Researcher: A methionine sits on one helix of the site on our target, the NYN domain-containing protein from Glutamicibacter. Nearby are leucines, a few serines and a strand carrying an arginine. The binder is an 86-residue minibinder.

Target sequence: MNTANRTLHLIDLENQLGTGCIKADEITKFMALYRDVTHMQETDHVIIAVSSSAGLLELAMAGTTPYRYLHKSGKDGADHELQNVMLLENIAERFDRIVLASGDGGFVDAVLALGQEGAYVTVVGRTGHISKRLQLVARSMIELPIYDIERLAA

Starting binder: SITLEDVTNMWVKAAQMAVRQIKKFKKKHPGLAEELAKFYEKIQNIYSKKMDKAGEEGAPVEDLEVIAGEFSAKIEKKIDELKAKA

Predicted complex (target, then binder):
Amino acid sequence: MNTANRTLHLIDLENQLGTGCIKADEITKFMALYRDVTHMQETDHVIIAVSSSAGLLELAMAGTTPYRYLHKSGKDGADHELQNVMLLENIAERFDRIVLASGDGGFVDAVLALGQEGAYVTVVGRTGHISKRLQLVARSMIELPIYDIERLAA
Amino acid sequence: SITLEDVTNMWVKAAQMAVRQIKKFKKKHPGLAEELAKFYEKIQNIYSKKMDKAGEEGAPVEDLEVIAGEFSAKIEKKIDELKAKA
Repeated sequence: MNTANRTLHLIDLENQLGTGCIKADEITKFMALYRDVTHMQETDHVIIAVSSSAGLLELAMAGTTPYRYLHKSGKDGADHELQNVMLLENIAERFDRIVLASGDGGFVDAVLALGQEGAYVTVVGRTGHISKRLQLVARSMIELPIYDIERLAA
Repeated sequence: SITLEDVTNMWVKAAQMAVRQIKKFKKKHPGLAEELAKFYEKIQNIYSKKMDKAGEEGAPVEDLEVIAGEFSAKIEKKIDELKAKA
């Protein structure tokens, strides 16, 4: 029986990096920043979604930690896979805190539903890239420090 | 029945198998590590395009599974071939 505060991270990797063309070294640097900013614990559960097969392979190359990976080809594929988790996997019953790493307004209905089910939902995104409607329905928000991904990769 | 997530896991496991073997070769067999890395880059590019095209066209998950299986098999075969050279 688990009575501890359990946290699930739902990460739309392409949204957070600001590009659909993602590389393993950029992923590694982003995850280090993300862990630091969100105070991610070793016991937290992590789901990472991508919308391209090449991006999934870059993710596999970047991570030696076995996270749960989701992939669906096509525009908004990662978005749809994460929404399926939020709406269909009873995560509000299984986790006290849910961290959604996406600023996309397409998540508004899912975030609202989780909040109504009692989950504490935090939204994470780059400064200026979090939908206002998403900000209004989330319990809290974390803005990532302004990063130039090209500067980090160089 | 197989799910999209099952196919995703097959895809990831194949990539990780290649990455781990490249790392194993690097210290004693850097030429084999380079050969595997070049093969991986070629094959992942081909199969990533096949997978995304099939997925965007609405192929059933079973067809996606075949693509992932072929990708995995080519990597396994190449690894075995290079290990025989080590």

How do the two meet?

Modeller: All the structures and binding outcomes here come from prediction, not measurement. The binder's first helix crosses the target's strand from Arg68 to Lys72 and the helix bearing Leu56, Leu57 and that methionine, Met61. Its second helix reaches the target's Ser52, Ser53 and Ser73, and its third touches Leu57. Each variant is compared with the incumbent, the best design so far.

Researcher: What does swapping the binder's phenylalanine 71 to leucine do?

Modeller: Predicted binding is reduced. Phe71, on the third helix, rests against the target's Leu57, whereas leucine keeps no lasting hold on the target, probably for lack of reach. The binder's Thr8 gains a contact with the target's His71, but the starting design remains the incumbent.

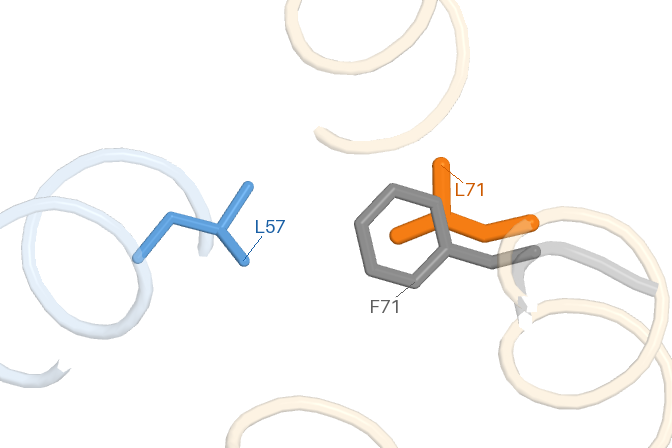
Phenylalanine 71 to leucine beside the target's Leu57, with the old side chain gray, the new one orange and target residues blue. Throughout, dashed lines are the polar contacts of just the one model drawn; a bond that most other predictions lack is treated as absent in the text.

Researcher: And valine 19 to leucine, on the binder's first helix?

Modeller: That is predicted to be severely damaging. Val19 nestles against the target's Met61, and with leucine the binder can no longer be placed reliably. Both side chains are hydrophobic, so the extra length or different branching may be the trouble.

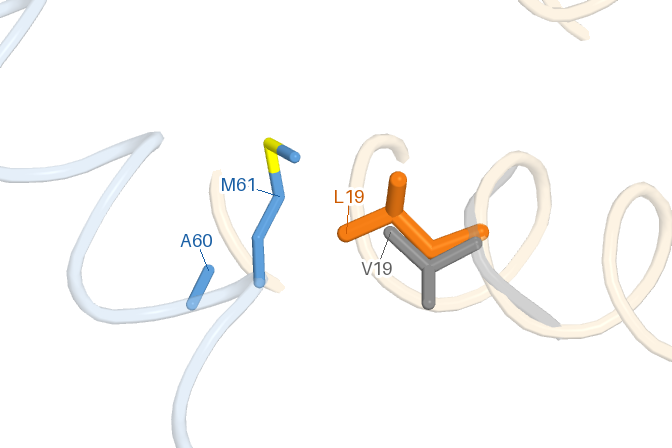
Valine 19 to leucine, overlaid on the earlier design's pose, with the target's Ala60 and Met61.

Researcher: What about the binder's glutamate 5 to arginine?

Modeller: It is a far poorer predicted binder. Glu5, early in the first helix, forms a salt bridge with the target's Arg68 and lies against Leu70. The variant has no dependable pose, plausibly because an attractive charge pair becomes a repulsive one.

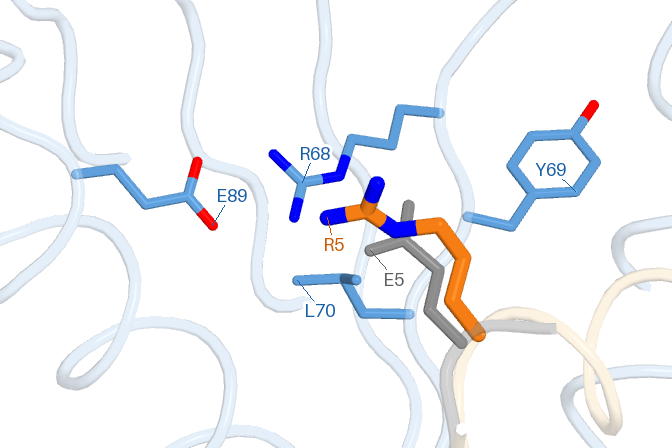
Glutamate 5 to arginine, with the target's Arg68, Tyr69, Leu70 and Glu89.

Researcher: How does glutamate 56 to lysine fare, on the binder's second helix?

Modeller: It underperforms badly in silico. Glu56 lies against the target's loop at Ser73 and Gly74, and with lysine the binding position becomes uncertain. Glu56 has no salt bridge to the target to lose, so the contacts leave the size of the drop unexplained.

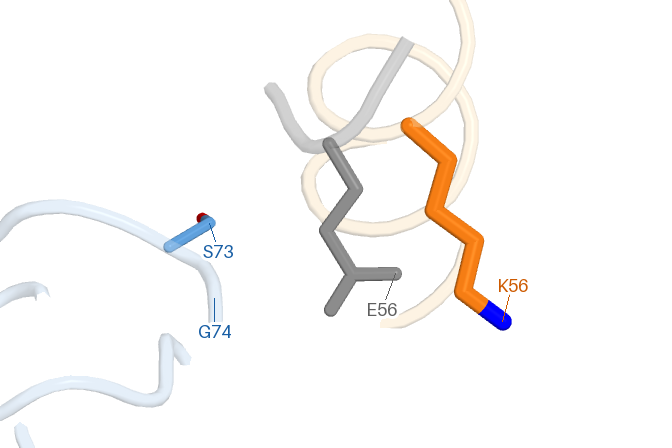
Glutamate 56 to lysine, superposed on the earlier design's pose, by the target's Ser73 and Gly74.

Researcher: And tyrosine 40 to phenylalanine, on the same helix?

Modeller: Predicted binding is improved, and this variant becomes the incumbent. Tyr40 leans on the target's Met61, while phenylalanine only grazes it, so added contact is not the explanation. The swap removes just a hydroxyl, and a wholly nonpolar ring may suit these surroundings better.

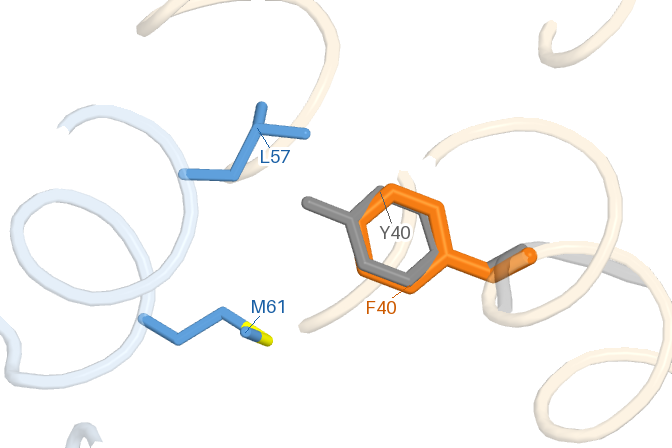
Tyrosine 40 to phenylalanine, with the target's Leu57 and Met61.

Researcher: With Phe40 in place, what comes of the binder's phenylalanine 71 to threonine?

Modeller: The variant is predicted to bind more weakly. Like leucine, threonine loses the contact with the target's Leu57, and here the interface rearranges. The binder's Gln16 gains a hydrogen bond to the target's Ala60 backbone, while binder residues Phe40 and Tyr47 meet the target's Leu57 and Ser53 respectively. However, the binder's Thr8 leaves the target's Leu70, and its Trp11 lets go of the target's Ser53, hydrogen bond included. Both swaps at this position suggest that the large ring is useful.

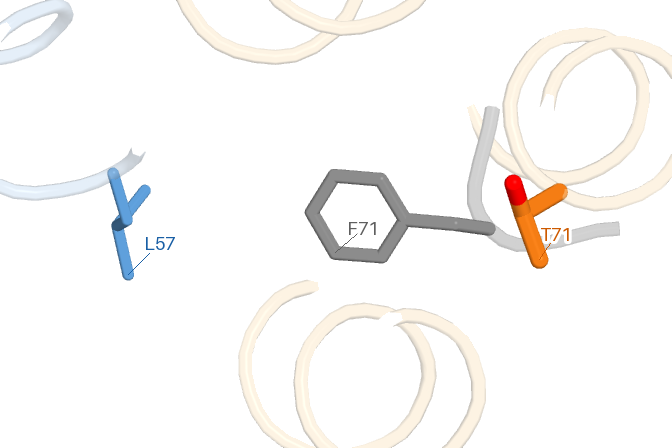
Phenylalanine 71 to threonine near the target's Leu57.

Researcher: What happens with the binder's aspartate 52 to methionine?

Modeller: Predicted binding is greatly reduced. From the second helix, Asp52 tucks against the target's Ser52, Ser53 and Ser73, hydrogen bonding to the side chains of Ser53 and Ser73 and to the Ser53 backbone. A short carboxylate suits this cluster of hydrogen bond donors. Methionine cannot reproduce that network, which probably explains why no convincing complex emerges.

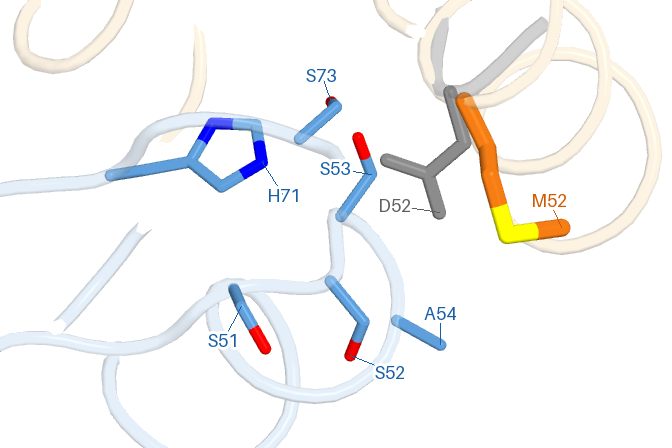
Aspartate 52 to methionine, laid over the earlier design's pose, among the target's Ser51, Ser52, Ser53, Ala54, His71 and Ser73.

Researcher: And the binder's glutamate 5 to valine?

Modeller: It is predicted to bind much more weakly, and its placement is unresolved. Valine could offer the target's Leu70 a hydrophobic partner, but cannot pair with Arg68. Losing the salt bridge therefore seems costly even without added repulsion.

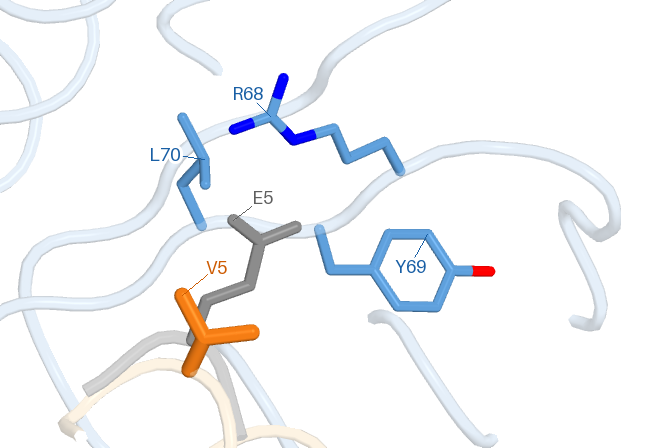
Glutamate 5 to valine, with the target's Arg68, Tyr69 and Leu70.

Researcher: What about its neighbour, leucine 4 to phenylalanine?

Modeller: This swap is predicted to be highly damaging. The binder's Leu4 lies against the target's Lys72, whose long hydrocarbon stem can partner a nonpolar side chain. With phenylalanine there is no trustworthy pose, perhaps because the broad, rigid ring fits less easily.

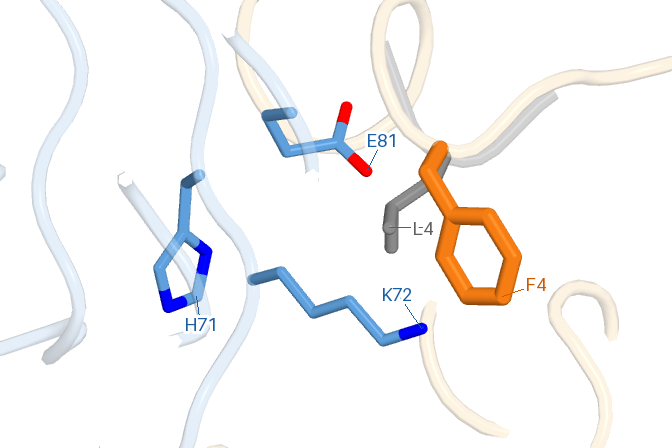
Leucine 4 to phenylalanine, with the target's His71, Lys72 and Glu81.

Researcher: How about threonine 8 to phenylalanine, one turn along the binder's helix?

Modeller: That is a much poorer predicted binder. Thr8 fits among the target's Leu56, Tyr69 and Leu70, where helix meets strand. The variant finds no clear place on the target, suggesting too little room for a ring.

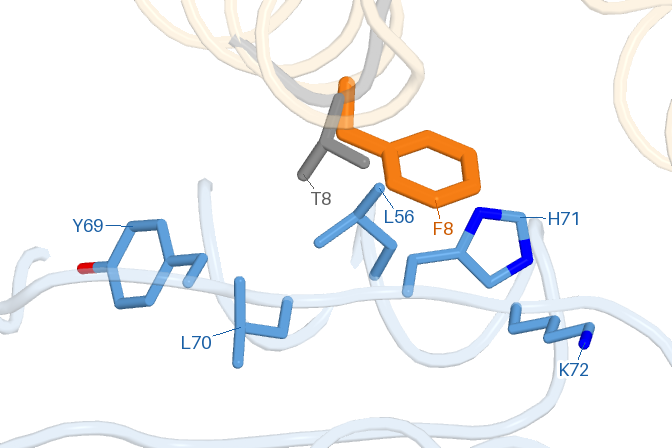
Threonine 8 to phenylalanine, set on the earlier design's pose, with the target's Leu56, Tyr69, Leu70, His71 and Lys72.

Researcher: And the binder's valine 19 to alanine?

Modeller: Predicted binding is sharply reduced, with the pose again in doubt. Alanine may fall short of the target's Met61, which valine reaches. Since the larger leucine also fares badly, this position appears to need a close match in size and shape.

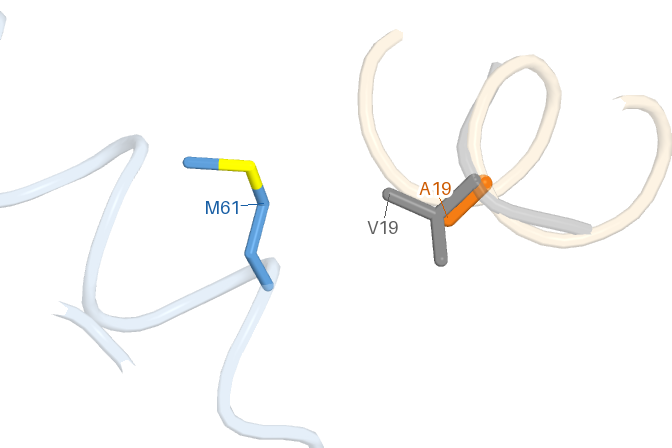
Valine 19 to alanine, overlaid on the earlier design's pose, beside the target's Met61.

Researcher: What does the binder's glutamate 5 to lysine give?

Modeller: It heavily underperforms the incumbent in silico and has no reliable binding position. Like arginine, lysine removes the salt bridge and would bring positive charge toward the target's Arg68.

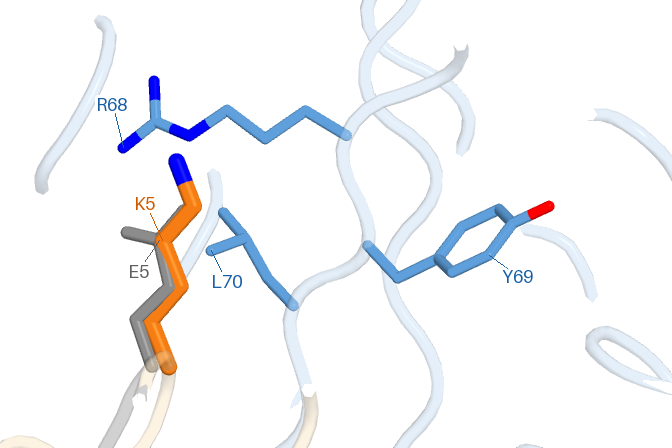
Glutamate 5 to lysine, superposed on the earlier design's pose, with the target's Arg68, Tyr69 and Leu70.

Researcher: And glutamate 5 to tyrosine?

Modeller: This variant is predicted to bind far more weakly, and how it would sit is unclear. Tyrosine offers a ring and a hydroxyl, but no negative charge for the target's Arg68. Positive, aliphatic and aromatic replacements all fare badly, pointing to the carboxylate as what matters.

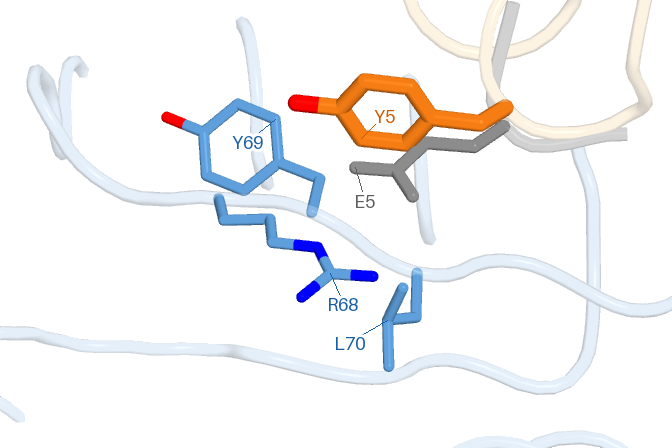
Glutamate 5 to tyrosine, with the target's Arg68, Tyr69 and Leu70.

Researcher: What about glutamate 76 to lysine, on the binder's third helix?

Modeller: The swap is predicted to be tolerated, with essentially no change, and the incumbent stays. Neither side chain makes a persistent contact with the target, which is probably why this charge reversal matters so little.

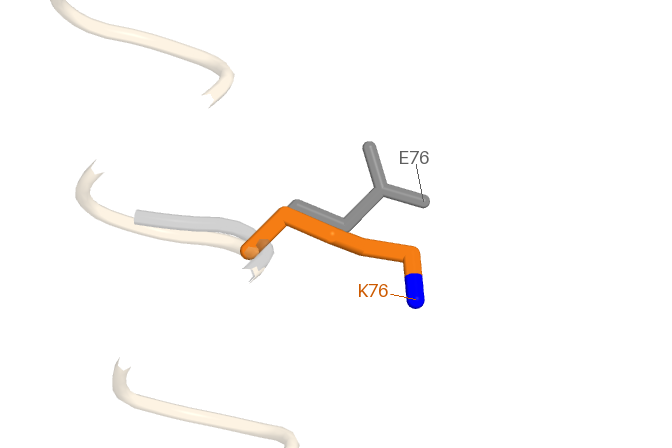
Glutamate 76 to lysine, with no target residue near enough to show.

Researcher: And tryptophan 11 to leucine, on the binder's first helix?

Modeller: It strongly outperforms the incumbent in silico and takes its place, keeping Phe40. Trp11 touches the target's Ser53, Leu56 and Leu57 and hydrogen bonds to the Ser53 backbone. Leucine retains only the Leu56 contact, while the binder's Thr8 gains one with the target's His71. The smaller side chain may let the helix settle better against the strand. That Thr8 contact alone is no explanation, since it also appears with phenylalanine 71 to leucine.

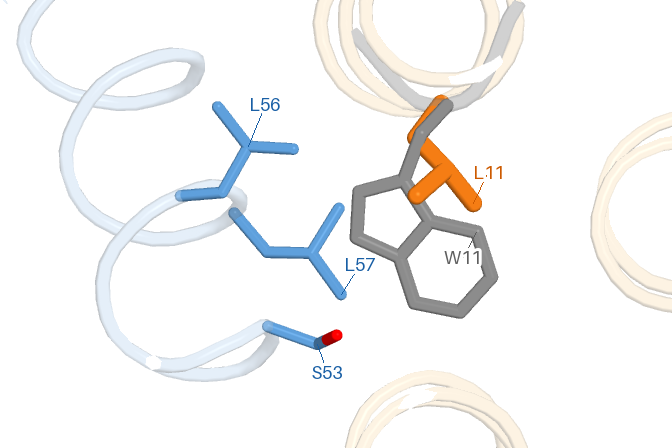
Tryptophan 11 to leucine, with the target's Ser53, Leu56 and Leu57.

Researcher: With Leu11 in place, how does the binder's threonine 8 to arginine fare?

Modeller: Predicted binding is greatly reduced. Arginine keeps threonine's contacts with the target's Leu56 and His71, and adds a hydrogen bond to the His71 backbone and a salt bridge with Glu81, but loses Tyr69 and Leu70. The binder's Leu4 also leaves the target's Lys72, and its Glu5 parts from both Arg68 and Leu70 on the target. As with phenylalanine, bulk seems to be the problem, here dislodging neighbours worth more than the new bonds.

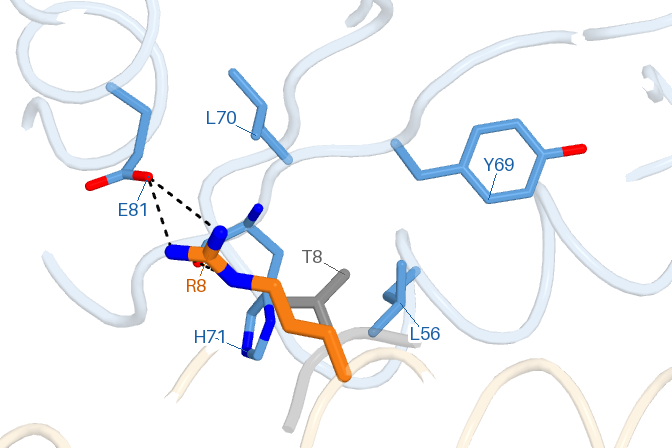
Threonine 8 to arginine, with the target's Leu56, Tyr69, Leu70, His71 and Glu81.

Researcher: Which design comes out best overall?

Modeller: The one carrying tyrosine 40 to phenylalanine and tryptophan 11 to leucine. It is a far better predicted binder than the start, and its interface is modelled with confidence.

Final binder: SITLEDVTNMLVKAAQMAVRQIKKFKKKHPGLAEELAKFFEKIQNIYSKKMDKAGEEGAPVEDLEVIAGEFSAKIEKKIDELKAKA

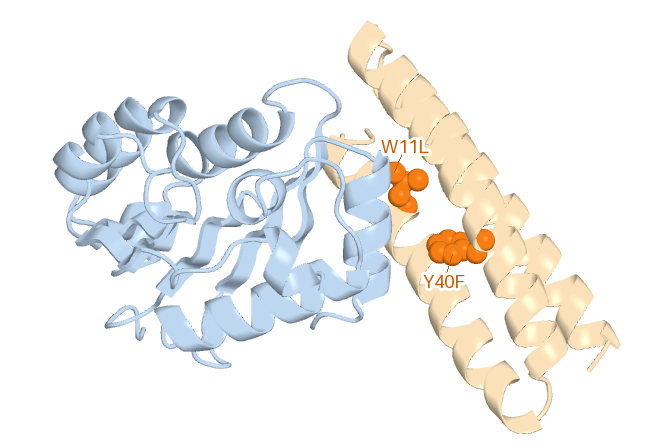
The final complex, with the target pale blue, the binder pale orange and side chains that differ from the start as orange spheres.

Researcher: So what does this target want from a binder?

Modeller: The predictions favor well-matched polar anchors and closely fitted side chains. The binder's Glu5 supplies negative charge for the target's Arg68, and its Asp52 accepts hydrogen bonds from the target's Ser53 and Ser73. By the neighbouring target loop, glutamate is preferred to lysine at binder position 56.

Along the binder's first helix, they favor aliphatic Leu4 against the target's Lys72, compact Thr8 between the target's helix and strand, leucine over tryptophan at position 11 against the target's Leu56, and Val19 against its Met61. Rings suit other binder positions: Phe40 near the target's Met61 and Phe71 against its Leu57.

They argue against removing those acidic groups, adding bulk at binder positions 4 and 8, resizing Val19 or shrinking Phe71. An extra hydrogen bond or salt bridge is not expected to help if it displaces the contacts along the target's strand.